User: The target is a virulence factor domain-containing protein, possibly just one domain of it. Its sequence is MINIKIMYWKEIPVQILVEDSCIKRSVELDQRFQQAVDSIAMFDGSMGTDAYLDGWQWIESKSNMTLEIAIDKLTKYYNEGVPDNFVSNIRDQIKNGSRNESPGSIEKWINHDKPI
The starting binder is a nanobody: QVQLVESGGGVVQPGRSLRLSCAASGSIESFFLMGWYRQAPGKQRELVASIFRGYGYKNYADSVKGRFTISRDNSKNTMYLQMNSLKPEDTAVYYCYALDPFGSDNPPDGRVGYWGQGTQVTVSS

Here is the predicted structure of the unmutated complex.
């Protein structure tokens, strides 16, 4: 049994953390996710305010996968599954008032089941 | 918990340089985001620079781009802000910030992160 934490800024995932009683491992998602946080925070007016800091959170779950399998499946899920245009999609949602800032909201754009 | 201590502030003339340090009481290797904020008297706190752990992605406020450089040294558990070509409008208390996803649960104010006590930078002729 491992603990899995996914670090988000609002709806944007950035990092996968896995741990058991002995070890912790972390893997950052592709650089485009960190860049997306910067871009959206500038666009929605959060950058440089407390709203930017307030947007960081992690979502915890548990799994029977091995630590290595969980990292592999989750990184592929996000890195390969999140569309290249997801930043533009978020901007469009902000413009039309339909943005869902909650962790997990952009996963509807991924055409595969979440491994956890 | 983790304590962050800023140092390197002071009084300097315009055009000069300062280097701020933010020393952590423990390893900073787990901090996936670190950064510098500043607050001038009567103004709201603003982001100056931030740095992500893995790819080292850096973000700067427009007012400091090209003049300030953020870096981190995991072997010394320290983050730095190199401030070149200082201007009077850079006068502020500078705070370091760190986000540690493996740290204790949310701080008392509900945020995930740690703040330093601040160091004063004064740019005056």
Where does it sit?

Reply: On a site where helices lie beside strands, offering both hydrophobic and acidic side chains. Binding is judged throughout from computed structures of the complex, and no outcome is measured. Numbering runs sequentially along each chain rather than following an antibody scheme.

User: Is L to F at position 33, in CDR1, a favourable replacement?

Reply: It is predicted to be neutral. Leucine lies against the target's Y52 and W56, whereas phenylalanine touches only Y52, so the ring gains nothing. Leucine stays.

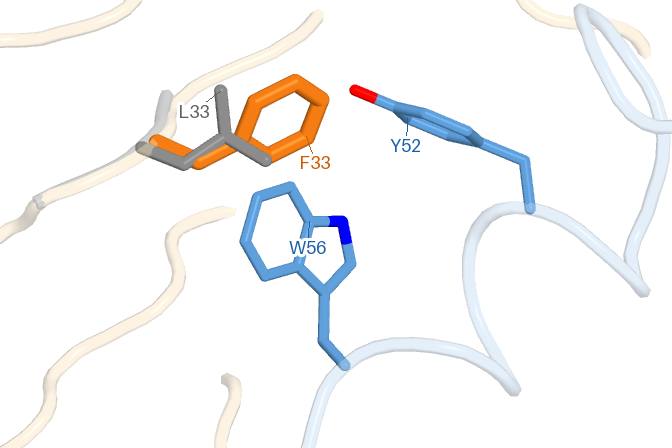
L to F at position 33 near target Y52 and W56, with the old side chain gray, the new one orange and target residues blue. The close-ups each come from a single predicted structure, whose polar contacts are dashed; some don't hold up in repeat predictions, and the text doesn't count them.

User: Summarise the consequence of L to Q at position 99 with P to E at position 101, both in CDR3.

Reply: Predicted binding is about unaltered. The binder's L99 rests on target W56, and its P101 on target M7. The mutant's pose is too uncertain to say what the polar replacements do, and neither is kept.

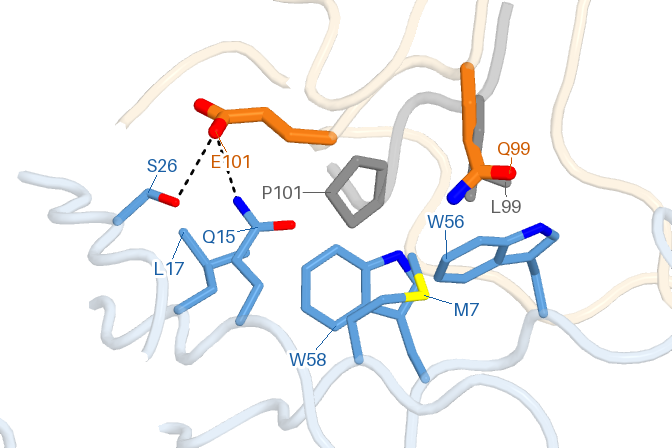
L to Q at position 99 and P to E at position 101, with target M7, Q15, L17, S26, W56 and W58.

User: Does combining L to F at position 33, P to H at position 101 and R to L at position 111 cost anything?

Reply: No, modelled binding holds. Phenylalanine again loses target W56, and histidine moves from target M7 to L17, S26 and W58. Position 111, in CDR3, trades salt bridges with target D50 and D54 for packing on M7, W56, Q57 and W58. Gains and losses may cancel. None of these carries forward.

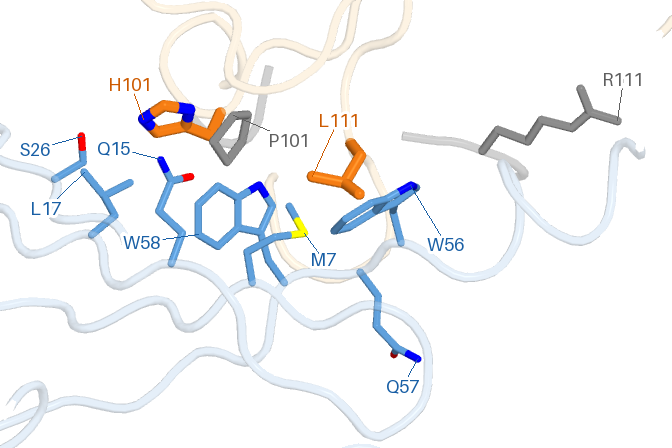
P to H at position 101 and R to L at position 111, with target M7, Q15, L17, S26, W56, Q57 and W58.

User: Give a verdict on F to W at position 52, in CDR2: tighter, looser or the same?

Reply: Tighter, as predicted. Tryptophan retains phenylalanine's contacts with target Q34 and W56, extends to V37 and D38, and hydrogen-bonds to D38. Its larger ring and NH donor probably suit this mix of hydrophobic and acidic surface. It joins the best design so far.

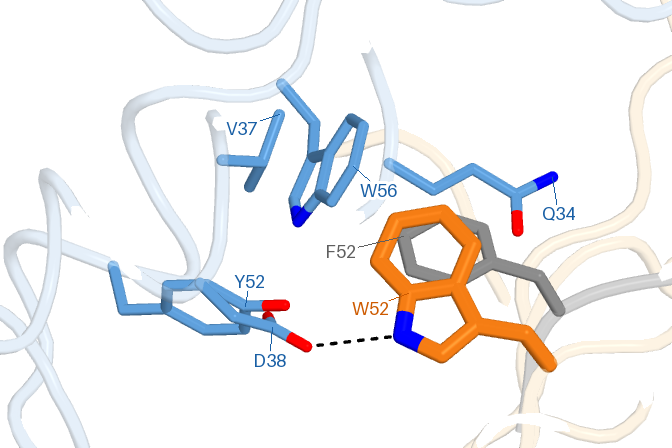
F to W at position 52, with target Q34, V37, D38, Y52 and W56.

User: Is it true that R to Y at position 53, P to E at position 101 and V to I at position 112 together leave binding unaffected?

Reply: Yes, essentially, in the prediction. Position 53, in CDR2, loses its salt bridge to target E28. Glutamate leaves target W58, proline's partner in this design, to hydrogen-bond with Q15 and touch S26. Isoleucine, in CDR3, adds target M7 to valine's contact with W56. The set is dropped.

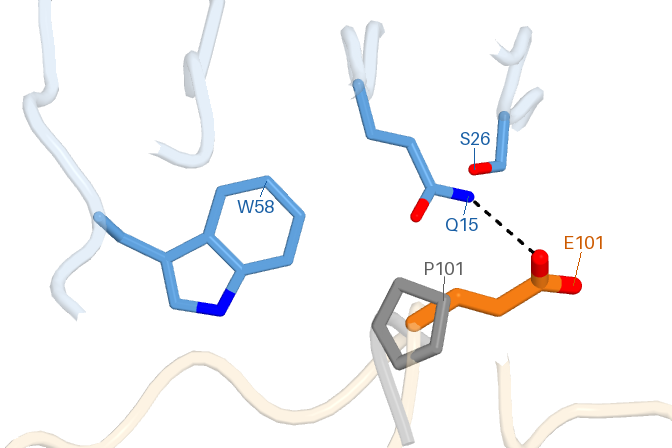
P to E at position 101, with target Q15, S26 and W58.

User: Is P to K at position 101 favourable?

Reply: Yes, it is computed to be favourable, and it is kept. The residue shifts from target W58 to S26, packing there and forming a backbone hydrogen bond. The binder's N59 also gains a hydrogen bond to target D38. Lysine makes no salt bridge here, so the benefit may lie in how the loop settles.

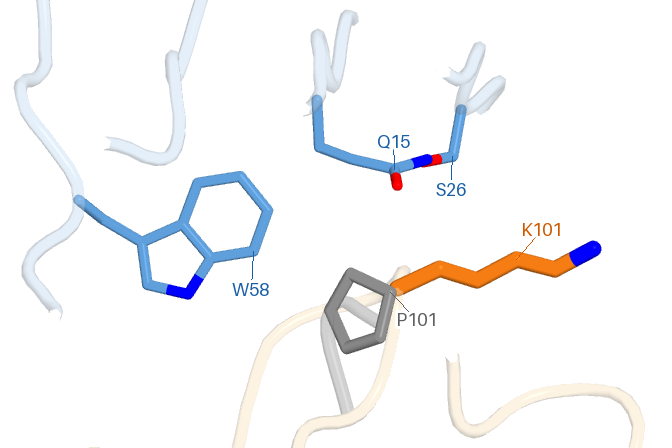
P to K at position 101, with target Q15, S26 and W58.

User: What is the consequence of Y to R at position 55, in CDR2?

Reply: Reduced predicted binding. Tyrosine spreads across the target's helical Q31, Q34 and Q35, while arginine touches only Q31. In this setting it seems to surrender packing without finding a charged partner, so the best design so far stands.

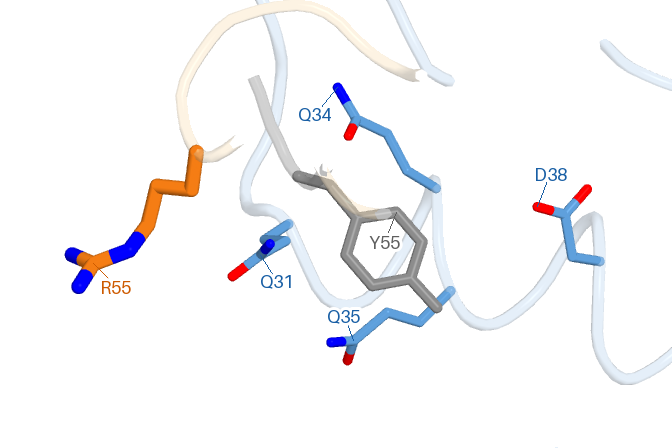
Y to R at position 55, with target Q31, Q34, Q35 and D38.

User: Do F to L at position 32, in CDR1, and G to D at position 103, in CDR3, cost any binding?

Reply: No, the mutant is expected to gain, and both carry forward. Position 32 exchanges target M7, Q15 and W56 for V14 and E28. Glycine only grazes target W58, but aspartate makes a backbone hydrogen bond to it. The binder's K101 also forms a salt bridge with target E28. Neither replacement can be credited alone.

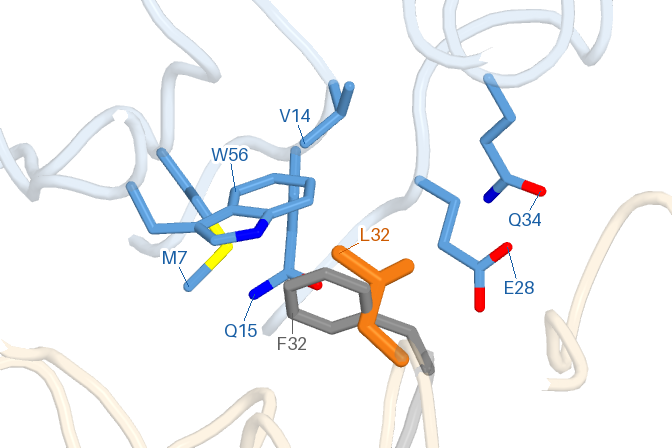
F to L at position 32, with target M7, V14, Q15, E28, Q34 and W56.

User: What is the verdict on Y to R at position 55 with G to P at position 110, in CDR3?

Reply: Far looser in the model, so both are discarded. Tyrosine's packing along the helix and its hydrogen bonds to target Q34 and D38 vanish, leaving arginine just brushing Q31. Proline reaches target W56 where glycine has no stable partner, but the bridge from binder K101 to target E28 breaks.

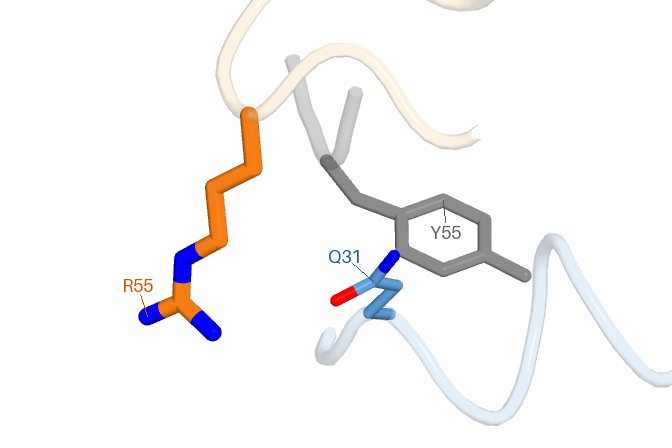
Y to R at position 55 near target Q31, with the old binder laid onto the new pose.

User: Would R to V at position 53, with F to Y at position 102 and G to I at position 113 in CDR3, leave binding unaffected?

Reply: No, predicted binding rises, and all are kept. Valine gives up the salt bridge to target E28. Tyrosine preserves phenylalanine's backbone hydrogen bond to target K24 and its packing on S26. Isoleucine meets target W56, where glycine makes no lasting contact. That added hydrophobic packing is a plausible contributor, though it is not isolated.

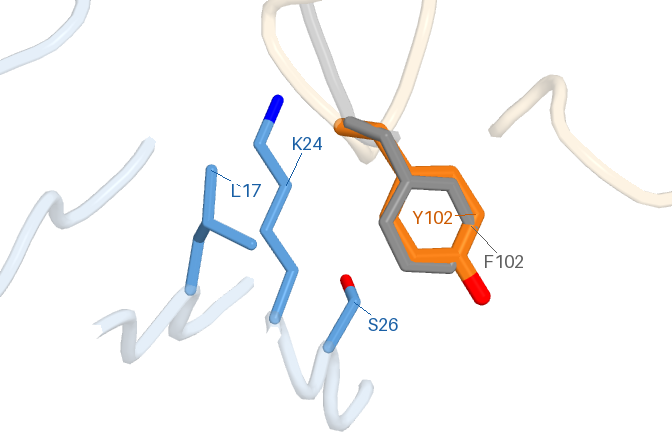
F to Y at position 102, with target L17, K24 and S26.

User: Is it favourable to combine Y to R at position 55, Y to N at position 57 and P to S at position 107?

Reply: Yes, the prediction is favourable, and the set carries forward. Arginine loses tyrosine's packing on target Q34 and Q35 but keeps Q31, forms a salt bridge with E28 and hydrogen-bonds to the L29 backbone. Position 57, also in CDR2, swaps packing on target D38 for a hydrogen bond to Q31. Position 107, in CDR3, has no steady contact either way. Unlike the earlier mutants with arginine at 55, this one lacks binder R53 and Y57, which may let it reach E28.

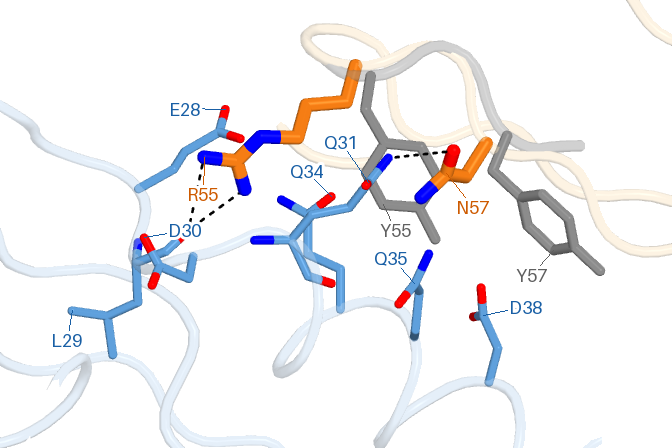
Y to R at position 55 and Y to N at position 57, with target E28, L29, D30, Q31, Q34, Q35 and D38.

User: Summarise the effect of G to P at position 110 alone.

Reply: Modelled binding is reduced. Glycine scarcely touches target W58, and proline gains a backbone hydrogen bond with it. However, the binder's neighbouring D109 loses its own backbone bond to W58 and its packing on target Q57. The rigid ring may force a less suitable loop shape. Glycine stays.

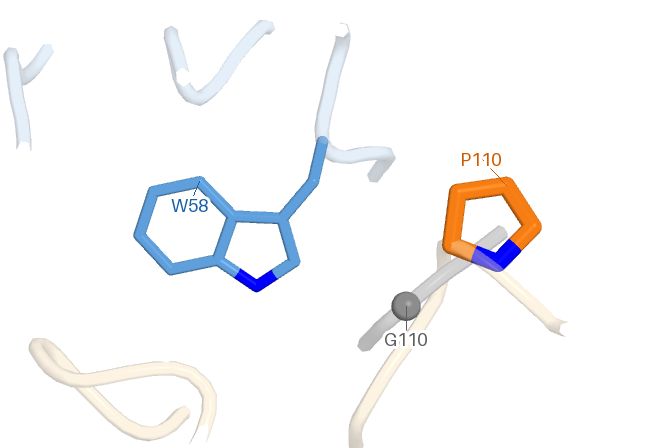
G to P at position 110, with target W58.

User: Is there a cost to G to S at position 54 with K to T at position 58, both in CDR2?

Reply: No, computed binding improves, and both are kept. The old residues have no stable contacts, and the new ones only skim target E28 and D38, respectively. The binder's framework L47 gains a backbone hydrogen bond with target M47, while binder N59 loses its bond to target D38. These contacts do not clearly explain the gain.

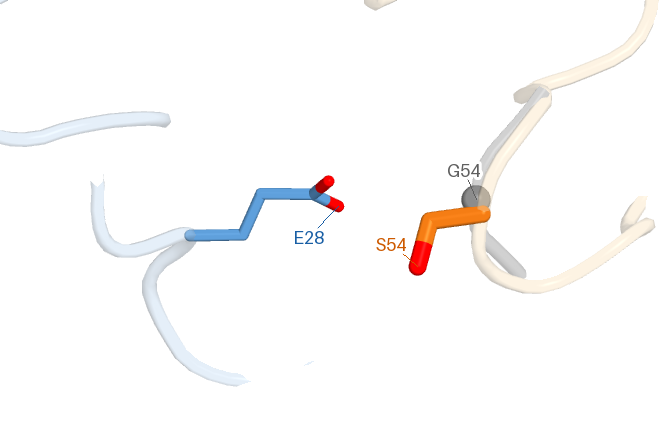
G to S at position 54, with target E28.

User: Is K to R at position 101 tighter, looser or the same?

Reply: About the same, by prediction. Arginine keeps lysine's backbone hydrogen bond to target Q15 and adds further bonding there, packing on S26 and a salt bridge to E28. More contacts need not mean a better interface, and lysine remains.

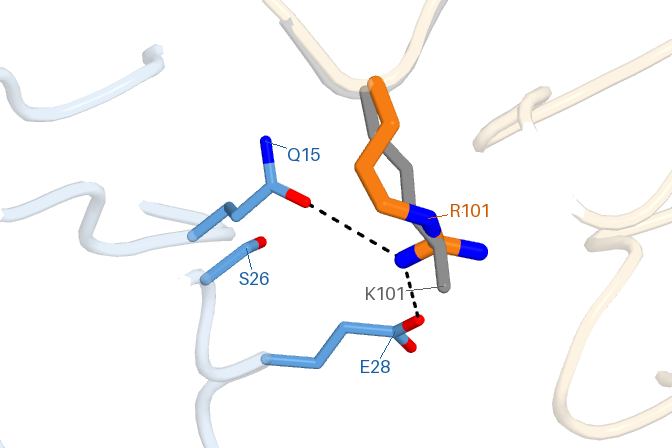
K to R at position 101, with target Q15, S26 and E28.

User: Is it true that R to Y at position 111 leaves binding unaffected?

Reply: No, predicted binding drops sharply, and arginine stays. It forms a salt bridge with target D54, hydrogen-bonds to the L53 and W56 backbones, and packs on D54 and W56. Tyrosine holds none of this, and binder D109 also lets go of target Q57 and W58. The earlier mutant with leucine here finds other packing, so the problem is probably losing these contacts with nothing in return.

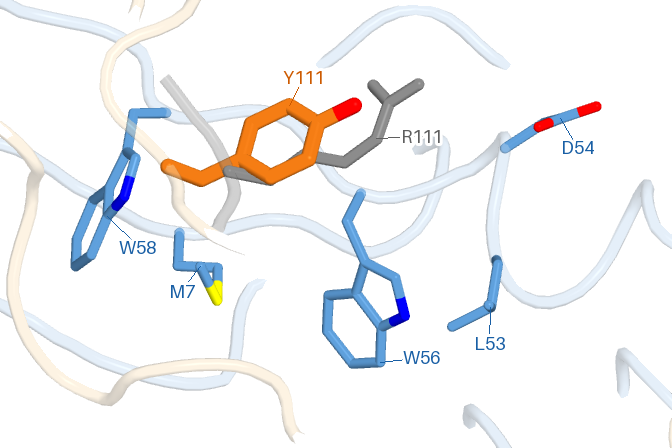
R to Y at position 111, with target M7, L53, D54, W56 and W58.

User: Which design is best overall?

Reply: The mutant that adds S54 and T58, with a confidently modelled interface and far better predicted binding than the start: QVQLVESGGGVVQPGRSLRLSCAASGSIESFLLMGWYRQAPGKQRELVASIWVSRGNTNYADSVKGRFTISRDNSKNTMYLQMNSLKPEDTAVYYCYALDKYDSDNSPDGRVIYWGQGTQVTVSS

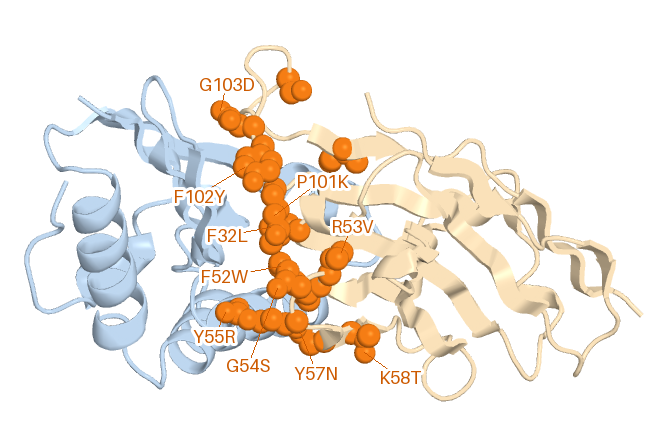
The whole final complex, with the target pale blue, the binder pale orange and side chains that differ from the start as orange spheres.

User: What does this target want from a binder?

Reply: The predictions favor hydrophobic cover for target Y52, L53 and W56, supplied by binder L33, Y37, L47, Y97, L99, I113 and W115. They favor tryptophan at binder position 52, which both packs and hydrogen-bonds to target D38.

Around that core, binder arginines at 45, 55 and 111 pair with target D50, E28 and D54, although 55 depends on its surroundings. Along the strands, the predictions favor lysine or arginine at binder 101 near target Q15, an aromatic at 102 near L17 and K24, and aspartates at 103 and 109 meeting K5 and W58.

They argue against proline at binder 110, tyrosine at 111, and giving up tyrosine at 55 for an arginine that finds no acidic partner.